# A minibinder against a bacterial PLD phosphodiesterase domain

Our target was a bacterial PLD phosphodiesterase domain-containing protein: MQLISSNKKLARTLSRLIESHAEAKFAVAWASSGNSVFDLIQEHTSRITRAIIGTHFYQTHPDVIDAFQGKENARFVLQPSGVFHPKLYLFTSEDRWEALIGSANLTSGALSTNSEAMLLIGGAGDDSTSVRNEVVSLIDRY

The starting design was an 87-residue minibinder: MSKEKLFSKFIAANFVDGKGNPLPRAFAAKVYRDGKLSWGILPIPESEKEKFEKKLTKAKSEDGKSITVLADVELDDKNNIINATIL

This is the structural model for those sequences.
């Protein structure tokens, strides 16, 4: 369990997670293009089994919508009431899993200028932790 | 608020309500003006569905999911697209 509160460390951690795991799922309120983490996601798109991206308040850049258009693994959220506001990232390999949970959306601001706080957690591939299962269930239910 | 005739890109995507239910088909519309991006997500009115699909089919690119066409575009005071009608 590790607290991540610097933009540089957050970007580095997300990059490591994307590159080192066989499968990724995420749910975020907003996303932007034009940053190295998003570029890396596009390079590894076959590993992204679920991407749930909110669209409220014109904060998700339309180039993100362009990049995922026609892909069944991506859904864009427009809630009729309230705001889709999760910031959940799950990375899974055969023998282990890691998750990031906290304040950071998949945006250039979160990776450069915003004050962010994220918790990095993880476990073995066969562990029965309720947190892992709850995160999987939530992202898959969106 | 302003109304302008602008060549606008219309992007179809999978939209959901955040509870696992699909929403009626919508599109994101975007346009660059003087290097500044304006965009919005617009539900497709029933009166526009057939027109949009015909234009998408006729002007189909290799990606098959977007078109760039002249539209009447309504912009709010923050320069967001709040309505668009394909011409």
């Amino acid at each position: 369990m590790q607290l991540i509160s610097s933009n540089k460390k957050l970007a580095r951690t997300l990059s490591r997670l994307i590159e080192s795991h066989a499968e990724a799922k995420f749910a975020v309120a907003w996303a932007s293009s034009g940053n190295s983490v998003f570029d890396l996601i596009q390079e590894h798109t076959s590993r992204i089994t679920r991407a749930i991206i909110g669209t409220h308040f014109y904060q998700t850049h339309p180039d993100v919508i362009d990049a995922f258009q026609g892909k069944e693994n991506a859904r864009f959220v427009l809630q009729p009431s309230g705001v889709f506001h999760p910031k959940l990232y799950l990375f899974t390999s055969e023998d282990r899993w890691e998750a990031l949970i906290g304040s950071a959306n998949l945006t250039s601001g979160a990776l450069s200028t915003n004050s962010e706080a994220m918790l990095l957690i993880g476990g073995a591939g066969d562990d029965s932790t309720s947190v892992r299962n709850e995160v999987v269930s939530l992202i898959d239910r969106y | 608020m302003s109304k302008e005739k602008l060549f606008s890109k219309f992007i179809a995507a999978n939209f959901v309500d955040g509870k696992g239910n699909p929403l009626p088909r919508a599109f994101a519309a975007k346009v660059y003006r003087d290097g500044k991006l304006s965009w919005g997500i617009l539900p497709i009115p029933e009166s526009e569905k057939e027109k949009f699909e015909k234009k998408l089919t006729k002007a189909k690119s290799e990606d098959g999911k977007s078109i760039t066409v002249l539209a009447d575009v309504e912009l709010d005071d923050k320069n967001n697209i709040i309505n668009a009608t394909i011409l």

The site combined a target helix bearing P62, I65 and D66, a strand running from A74 to V77, and neighbouring loops. Binder residues 13 to 16 lay along that strand, with N14 and V16 hydrogen-bonding to its backbone. The binder's sheet faced the helix through K9, I11, A28 and K30, while W39 and I41 reached the target loop containing T55 and Y58.

Every structure and binding effect described here was computed, and none was measured. Each trial was compared with its parent, the best design up to that point.

## The strand-pairing loop and its neighbours

We begin with A13L, which was predicted to be strongly deleterious. Binder A13 had rested against target F76, and with leucine there the complex could not be modelled reliably. Perhaps a branched side chain fitted poorly so close to the paired backbones.

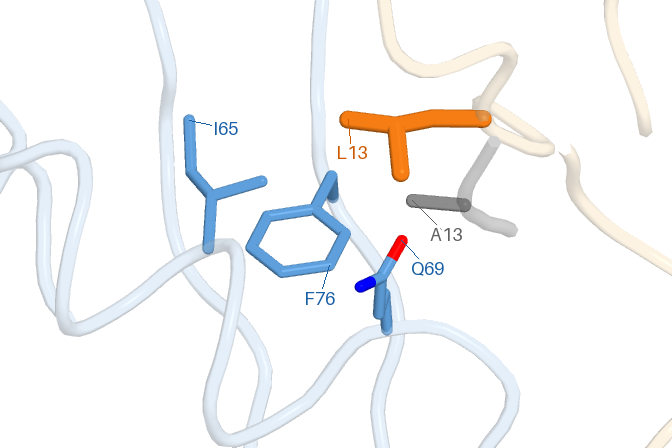
Binder change A13L, with the old side chain in gray, the new one in orange, and target I65, Q69 and F76 in blue. Dashes in these pictures mark polar contacts in a single prediction; some don't hold up in repeat predictions, and the text doesn't count them.

Trial 2, G18S/S66E, was predicted to be deleterious. Binder G18 had grazed target V77, Q79, F84 and Y142, and binder S66 had just reached target Q69. No dependable binding mode emerged, so we cannot tell whether losing glycine's flexibility or adding a charge mattered more.

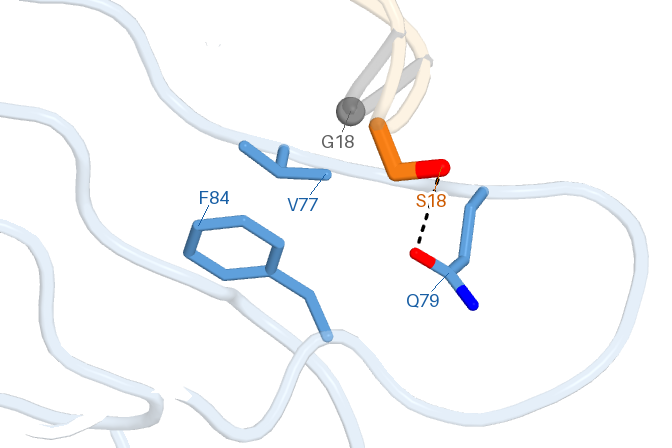
G18S beside target V77, Q79 and F84.

For K9I, too, the prediction was deleterious, and the binder's placement became uncertain. Binder K9 had formed a salt bridge with target D66. Isoleucine offers a carboxylate no partner, which plausibly explains the cost.

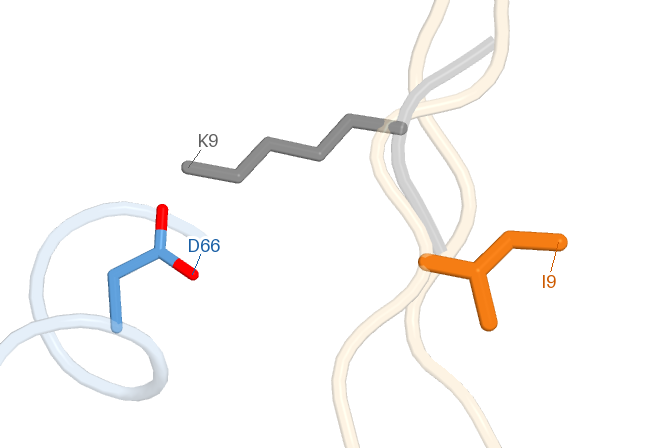
K9I facing target D66.

Next came V16R/I81W, predicted to be strongly deleterious. Binder V16 had nestled against target R75 and V77 while bonding to the backbone of F76 and L78; binder I81 had only brushed target Y58. The variant had no reliable placement. An arginine beside target R75 may have been repelled, though the tryptophan could also have contributed.

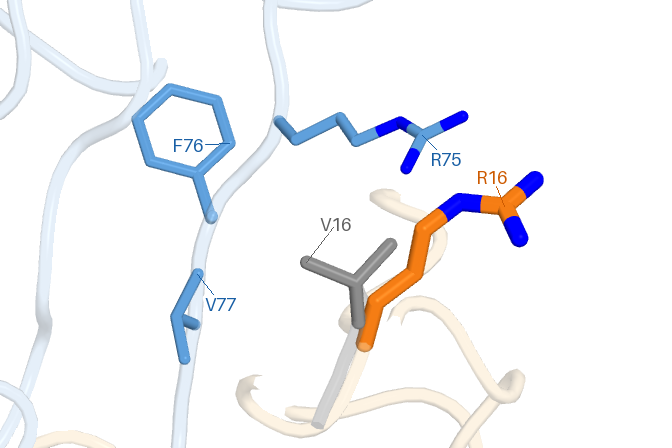
V16R with target R75, F76 and V77.

A13F/N14L likewise had a strongly deleterious predicted effect. Both binder residues had engaged target F76, A13 by nonpolar contact and N14 by a backbone hydrogen bond, and no trustworthy complex remained. Two bulky hydrophobic groups may have distorted this stretch of loop.

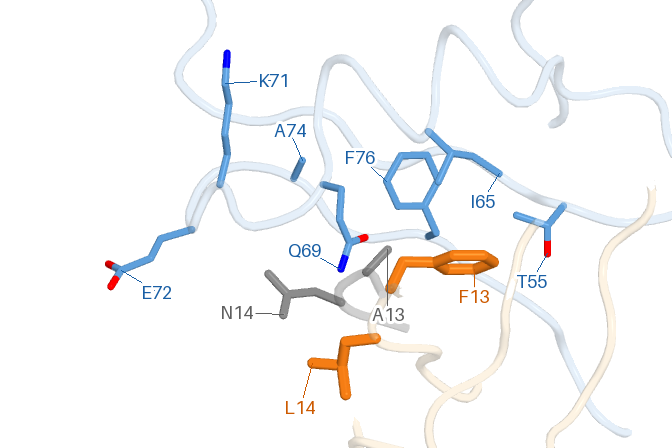
A13F/N14L among target residues including I65, K71, A74 and F76.

In trial 6, S8I was predicted to be beneficial. Neither side chain at this binder strand position contacted the target consistently. Elsewhere, the backbone of binder A12 gained a hydrogen bond to target Q69, and binder K65 lost touch with target G70. Isoleucine favors strands, so it may have helped indirectly by steadying the sheet. S8I was carried forward.

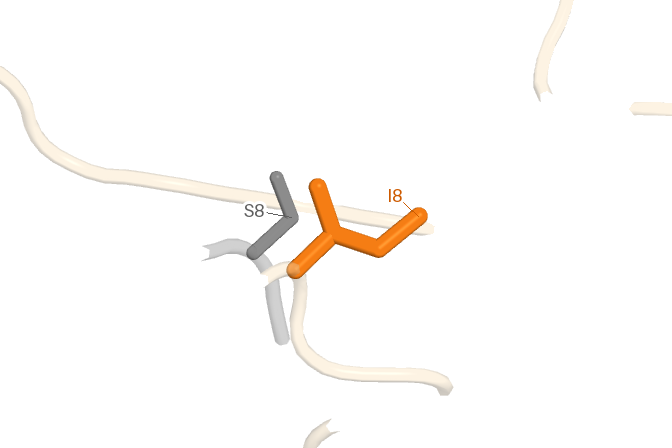
S8I, with no target residue near enough to show.

On this new parent, A13Q was predicted to be deleterious. Glutamine kept the contact with target F76, leaned against I65 and hydrogen-bonded to the backbone of I65 and F68. But notice its neighbour: binder N14 lost a bond to the backbone of target K71. That loss, or the cost of burying an amide, may have outweighed the gains.

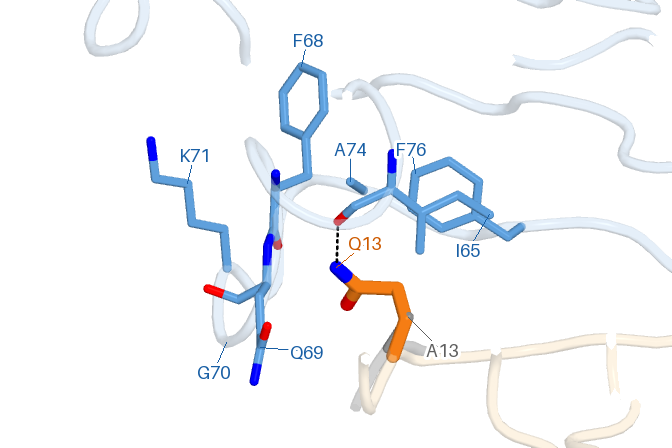
A13Q with target residues including I65, F68, K71 and F76.

Trial 8, A12P/A13Q, was also deleterious in the prediction. Binder Q13 made the same contacts as before, while proline, which lacks a backbone NH, touched target Q69 without the former hydrogen bond. Binder N14 now lost its bonds to the backbone of target K71 and A74, along with its contact with R75, again suggesting a disturbed loop.

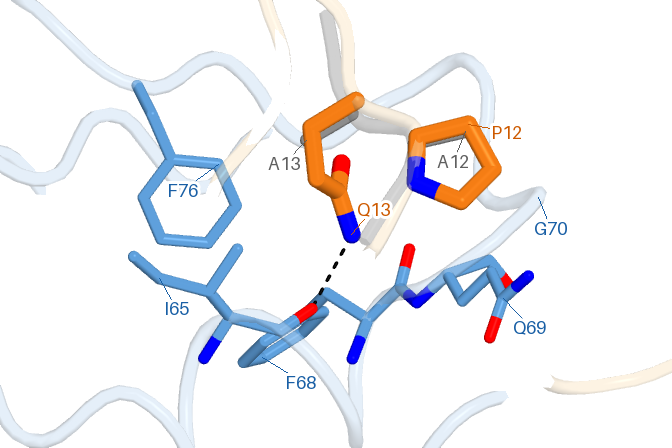
A12P/A13Q beside target I65, F68, Q69, G70 and F76.

## The flanks near target Y58 and Y142

I41M/I82W was predicted to be deleterious. Binder M41 kept isoleucine's contact with target T55 and added I65, while W82 skimmed target Y58 as I82 had. Binder K65 gained contact with target Q69, and the backbone of binder I81 bonded to target Y58. However, binder K9, A12 and L37 lost their respective links to target D66, Q69 and H61, so the binder may have shifted unfavorably.

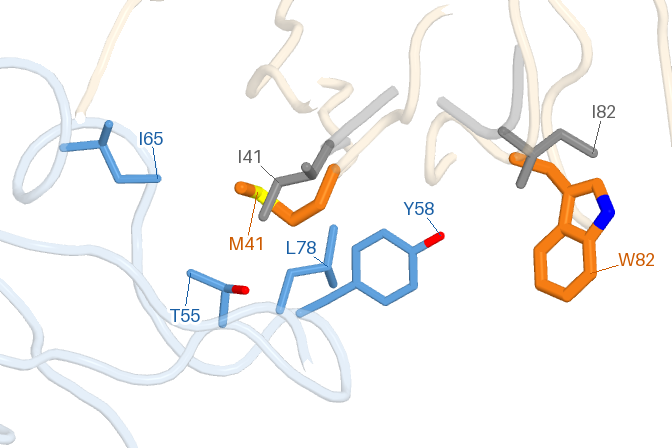
I41M/I82W with target T55, Y58, I65 and L78.

The single change I81Y also drew a deleterious prediction. Isoleucine had made glancing contact with target Y58, whereas tyrosine found no lasting partner. The same links to target D66, Q69 and H61 disappeared, suggesting that a change at the rim could be felt across the interface.

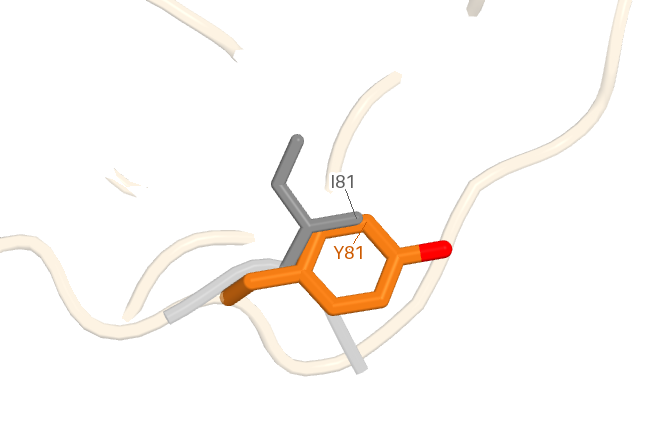
I81Y, with the old binder superimposed on the new pose and no target residue within drawing range.

Trial 11, P43D/I82F, was predicted to be beneficial, and both changes entered the parent. Binder position 43 had no stable target contact before or after, and F82 met target Y58 as lightly as I82 had. The contacts do not explain this result. Removing a proline from a strand might have helped the fold, but neither change was tested alone.

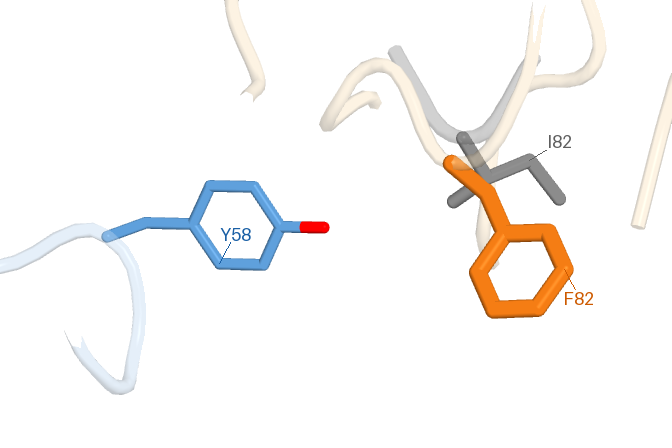
I82F near target Y58.

With G20M/I81Y, the predicted effect was strongly deleterious. In the parent, binder G20 lay at the fringe of target R75, R141 and Y142, and the backbone of binder I81 bonded to target Y58. The variant could not be placed with confidence. I81Y had been unfavorable on the previous parent, and methionine may have added crowding or loop strain.

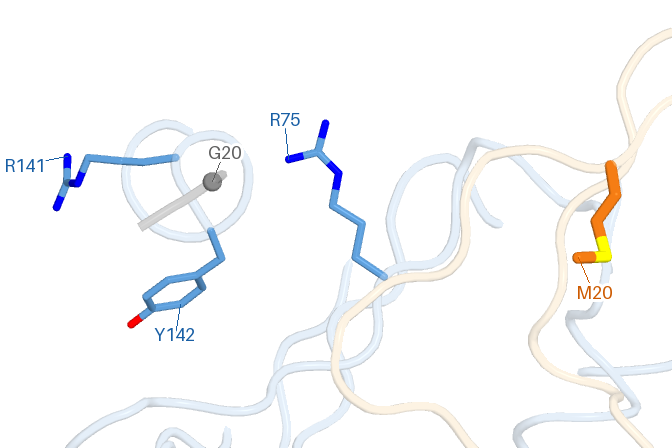
G20M superimposed on the parent's pose, beside target R75, R141 and Y142.

## Between the target's helix and strand

A13M was predicted to be neutral. Where alanine had touched only target F76, methionine also reached I65, F68 and Q69. Binder I11 moved from target I65 and D66 to Q69, binder L23 and K65 gained contacts, and binder K30 lost its salt bridge to target D63. Position 13 apparently had room for a long, flexible chain, but gains and losses seemed to cancel. The parent was retained.

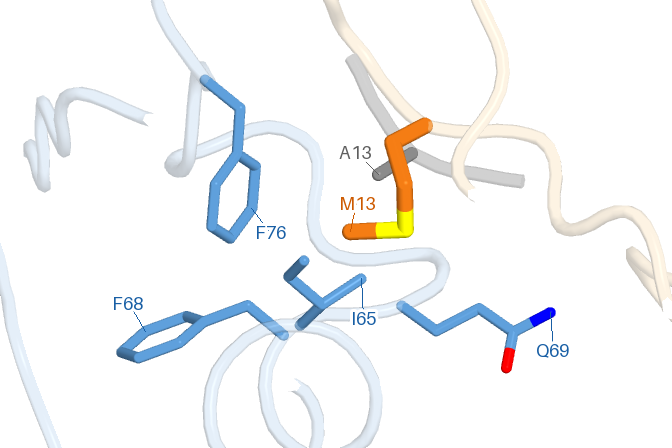
A13M among target I65, F68, Q69 and F76.

Trial 14 brought N14D/L23M, predicted to be deleterious. Binder N14 had bonded to the backbone of target K71 and A74 and lain against R75; aspartate kept only the main-chain bond to F76. Asparagine's amide can donate hydrogen bonds to carbonyls, which a carboxylate cannot. That probably outweighed the fuller contact of binder M23 with target L78, although the changes were not separated.

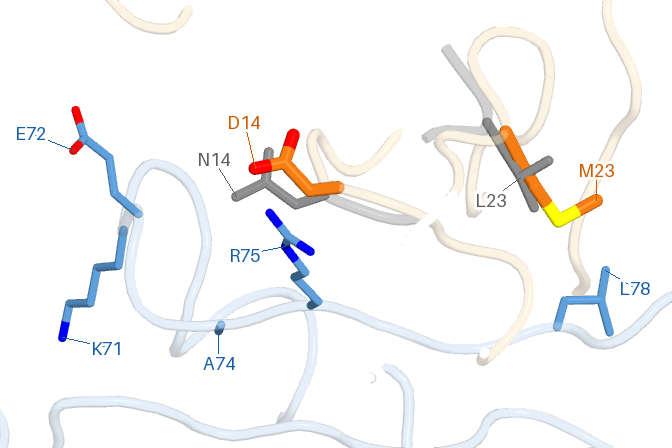
N14D/L23M with target K71, E72, A74, R75 and L78.

A13Q/A28F was predicted to be beneficial and became the parent. Binder A28 had touched only target I65, whereas the phenyl ring spread across P62, I65 and D66 on the helix. Binder Q13 stayed against target F76 and bonded to the backbone of I65, this time at no cost to binder N14. Binder G18 gained a backbone bond to target Y142, and I11, L23 and K30 rearranged their contacts as with A13M.

Recall that A13Q alone had been unfavorable on an earlier parent. We might infer that covering the helix drove the gain, or that the two changes cooperated, but A28F was never tried by itself.

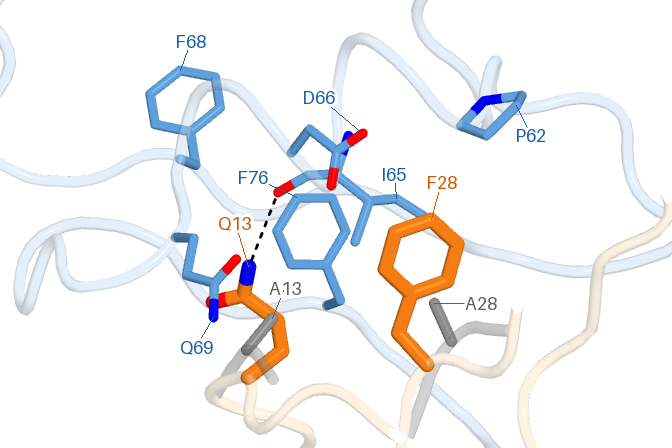
A13Q/A28F with target P62, I65, D66, F68, Q69 and F76.

## Around target L78 and the outer surface

For G18D, the computed effect was deleterious. Aspartate touched target Q79, but glycine's backbone bond to target Y142 was gone, as was the contact between binder I11 and target Q69. Together with the earlier trial containing G18S, this suggested that the loop preferred a shape most accessible to glycine.

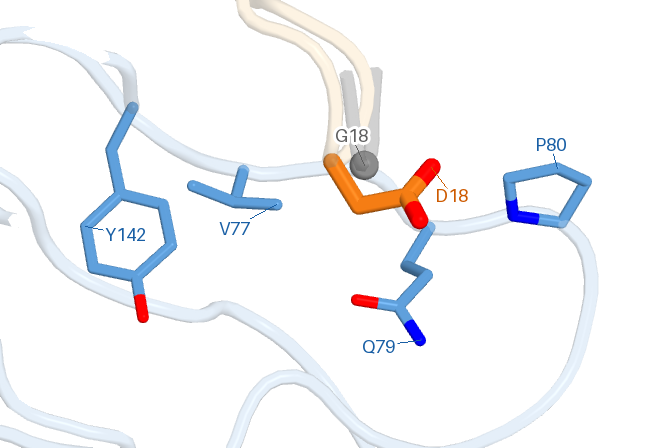
G18D beside target V77, Q79, P80 and Y142.

K3S was predicted to be neutral and was not kept. Neither lysine nor serine engaged the target steadily, consistent with a binder position outside the interface.

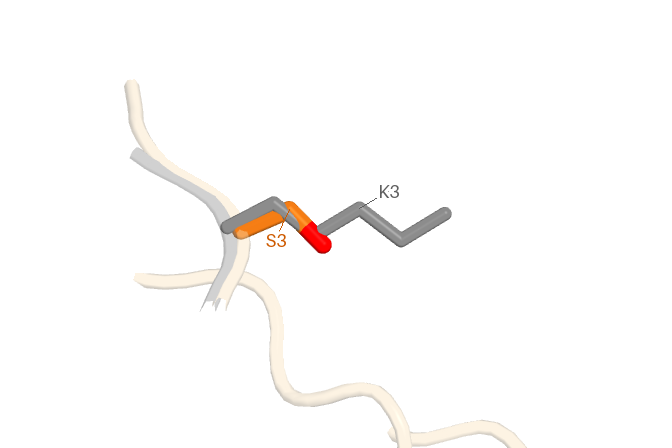
K3S, with no target residue close enough to appear.

In trial 18, G20Y/I41L was predicted to be strongly deleterious. Binder G20 had brushed target R141 and Y142, and binder I41 had sat against target T55 and L78. The variant gave no dependable complex. Both trials that put bulk at position 20 ended this way, which points toward a need for glycine, though each included a second change.

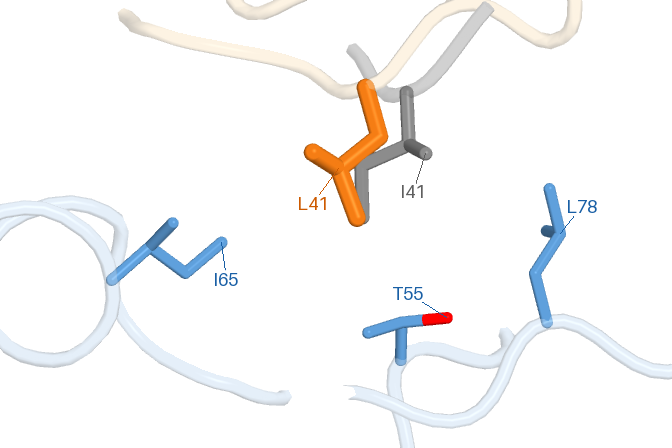
I41L superimposed on the parent's pose, with target T55, I65 and L78.

Q13N/F15L had a deleterious predicted effect. Asparagine, one methylene shorter than glutamine, touched target I65 but lost the bond to its backbone and the contact with F76. Binder L15 still met target F76, as phenylalanine had. Binder I11, W39 and K65 made new interactions, but G18, F28 and W39 parted from target Y142, D66 and I65, respectively. The smaller side chains may have let the interface settle differently.

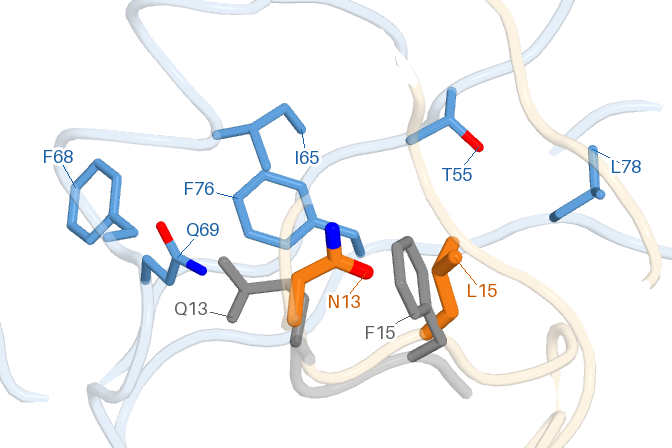
Q13N/F15L with target T55, I65, F68, Q69, F76 and L78.

## The interface as a whole

The best design came from trial 15 and carried S8I/A13Q/A28F/P43D/I82F. Together, these changes were predicted to be strongly beneficial relative to the start, and the interface was modelled with confidence.

Its sequence was: MSKEKLFIKFIAQNFVDGKGNPLPRAFFAKVYRDGKLSWGILDIPESEKEKFEKKLTKAKSEDGKSITVLADVELDDKNNIFNATIL

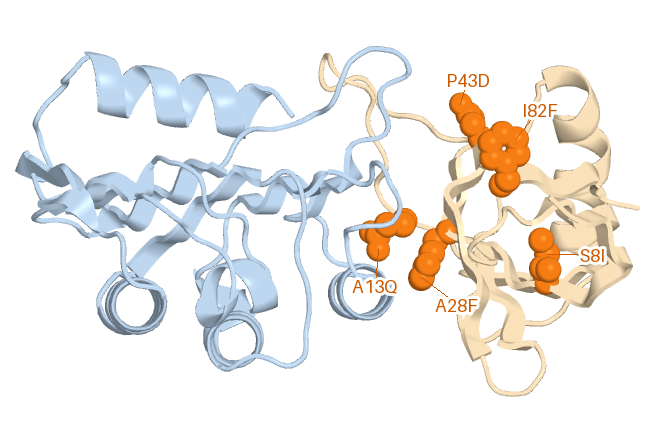
The final complex, with the target in pale blue, the binder in pale orange and side chains that differ from the start as orange spheres.

So what did this target want? The predictions favored a binder loop paired with the backbone of target F76 and L78. That loop had a hydrogen-bond-donating asparagine at 14, hydrophobic residues at 15 and 16, and glycines at 18 and 20. Against the target helix, they favored an aromatic ring at binder position 28 combined with glutamine at 13, and a lysine within reach of target D66, supplied in the final design by K30. The binder's hydrophobic L37, W39 and I41 covered the patch formed by target P62, Y58 and T55. In the supporting strands, S8I and the pair P43D/I82F were favored, possibly through the fold.

The predictions argued against leucine at binder position 13, isoleucine at 9, aspartate at 18 and tyrosine at 81. With less certainty, because the changes came in pairs, they also disfavored replacing N14, placing arginine at 16, or putting a bulky residue at 20. Added contacts alone were a poor guide, since several variants gained them locally while giving up hydrogen bonds elsewhere.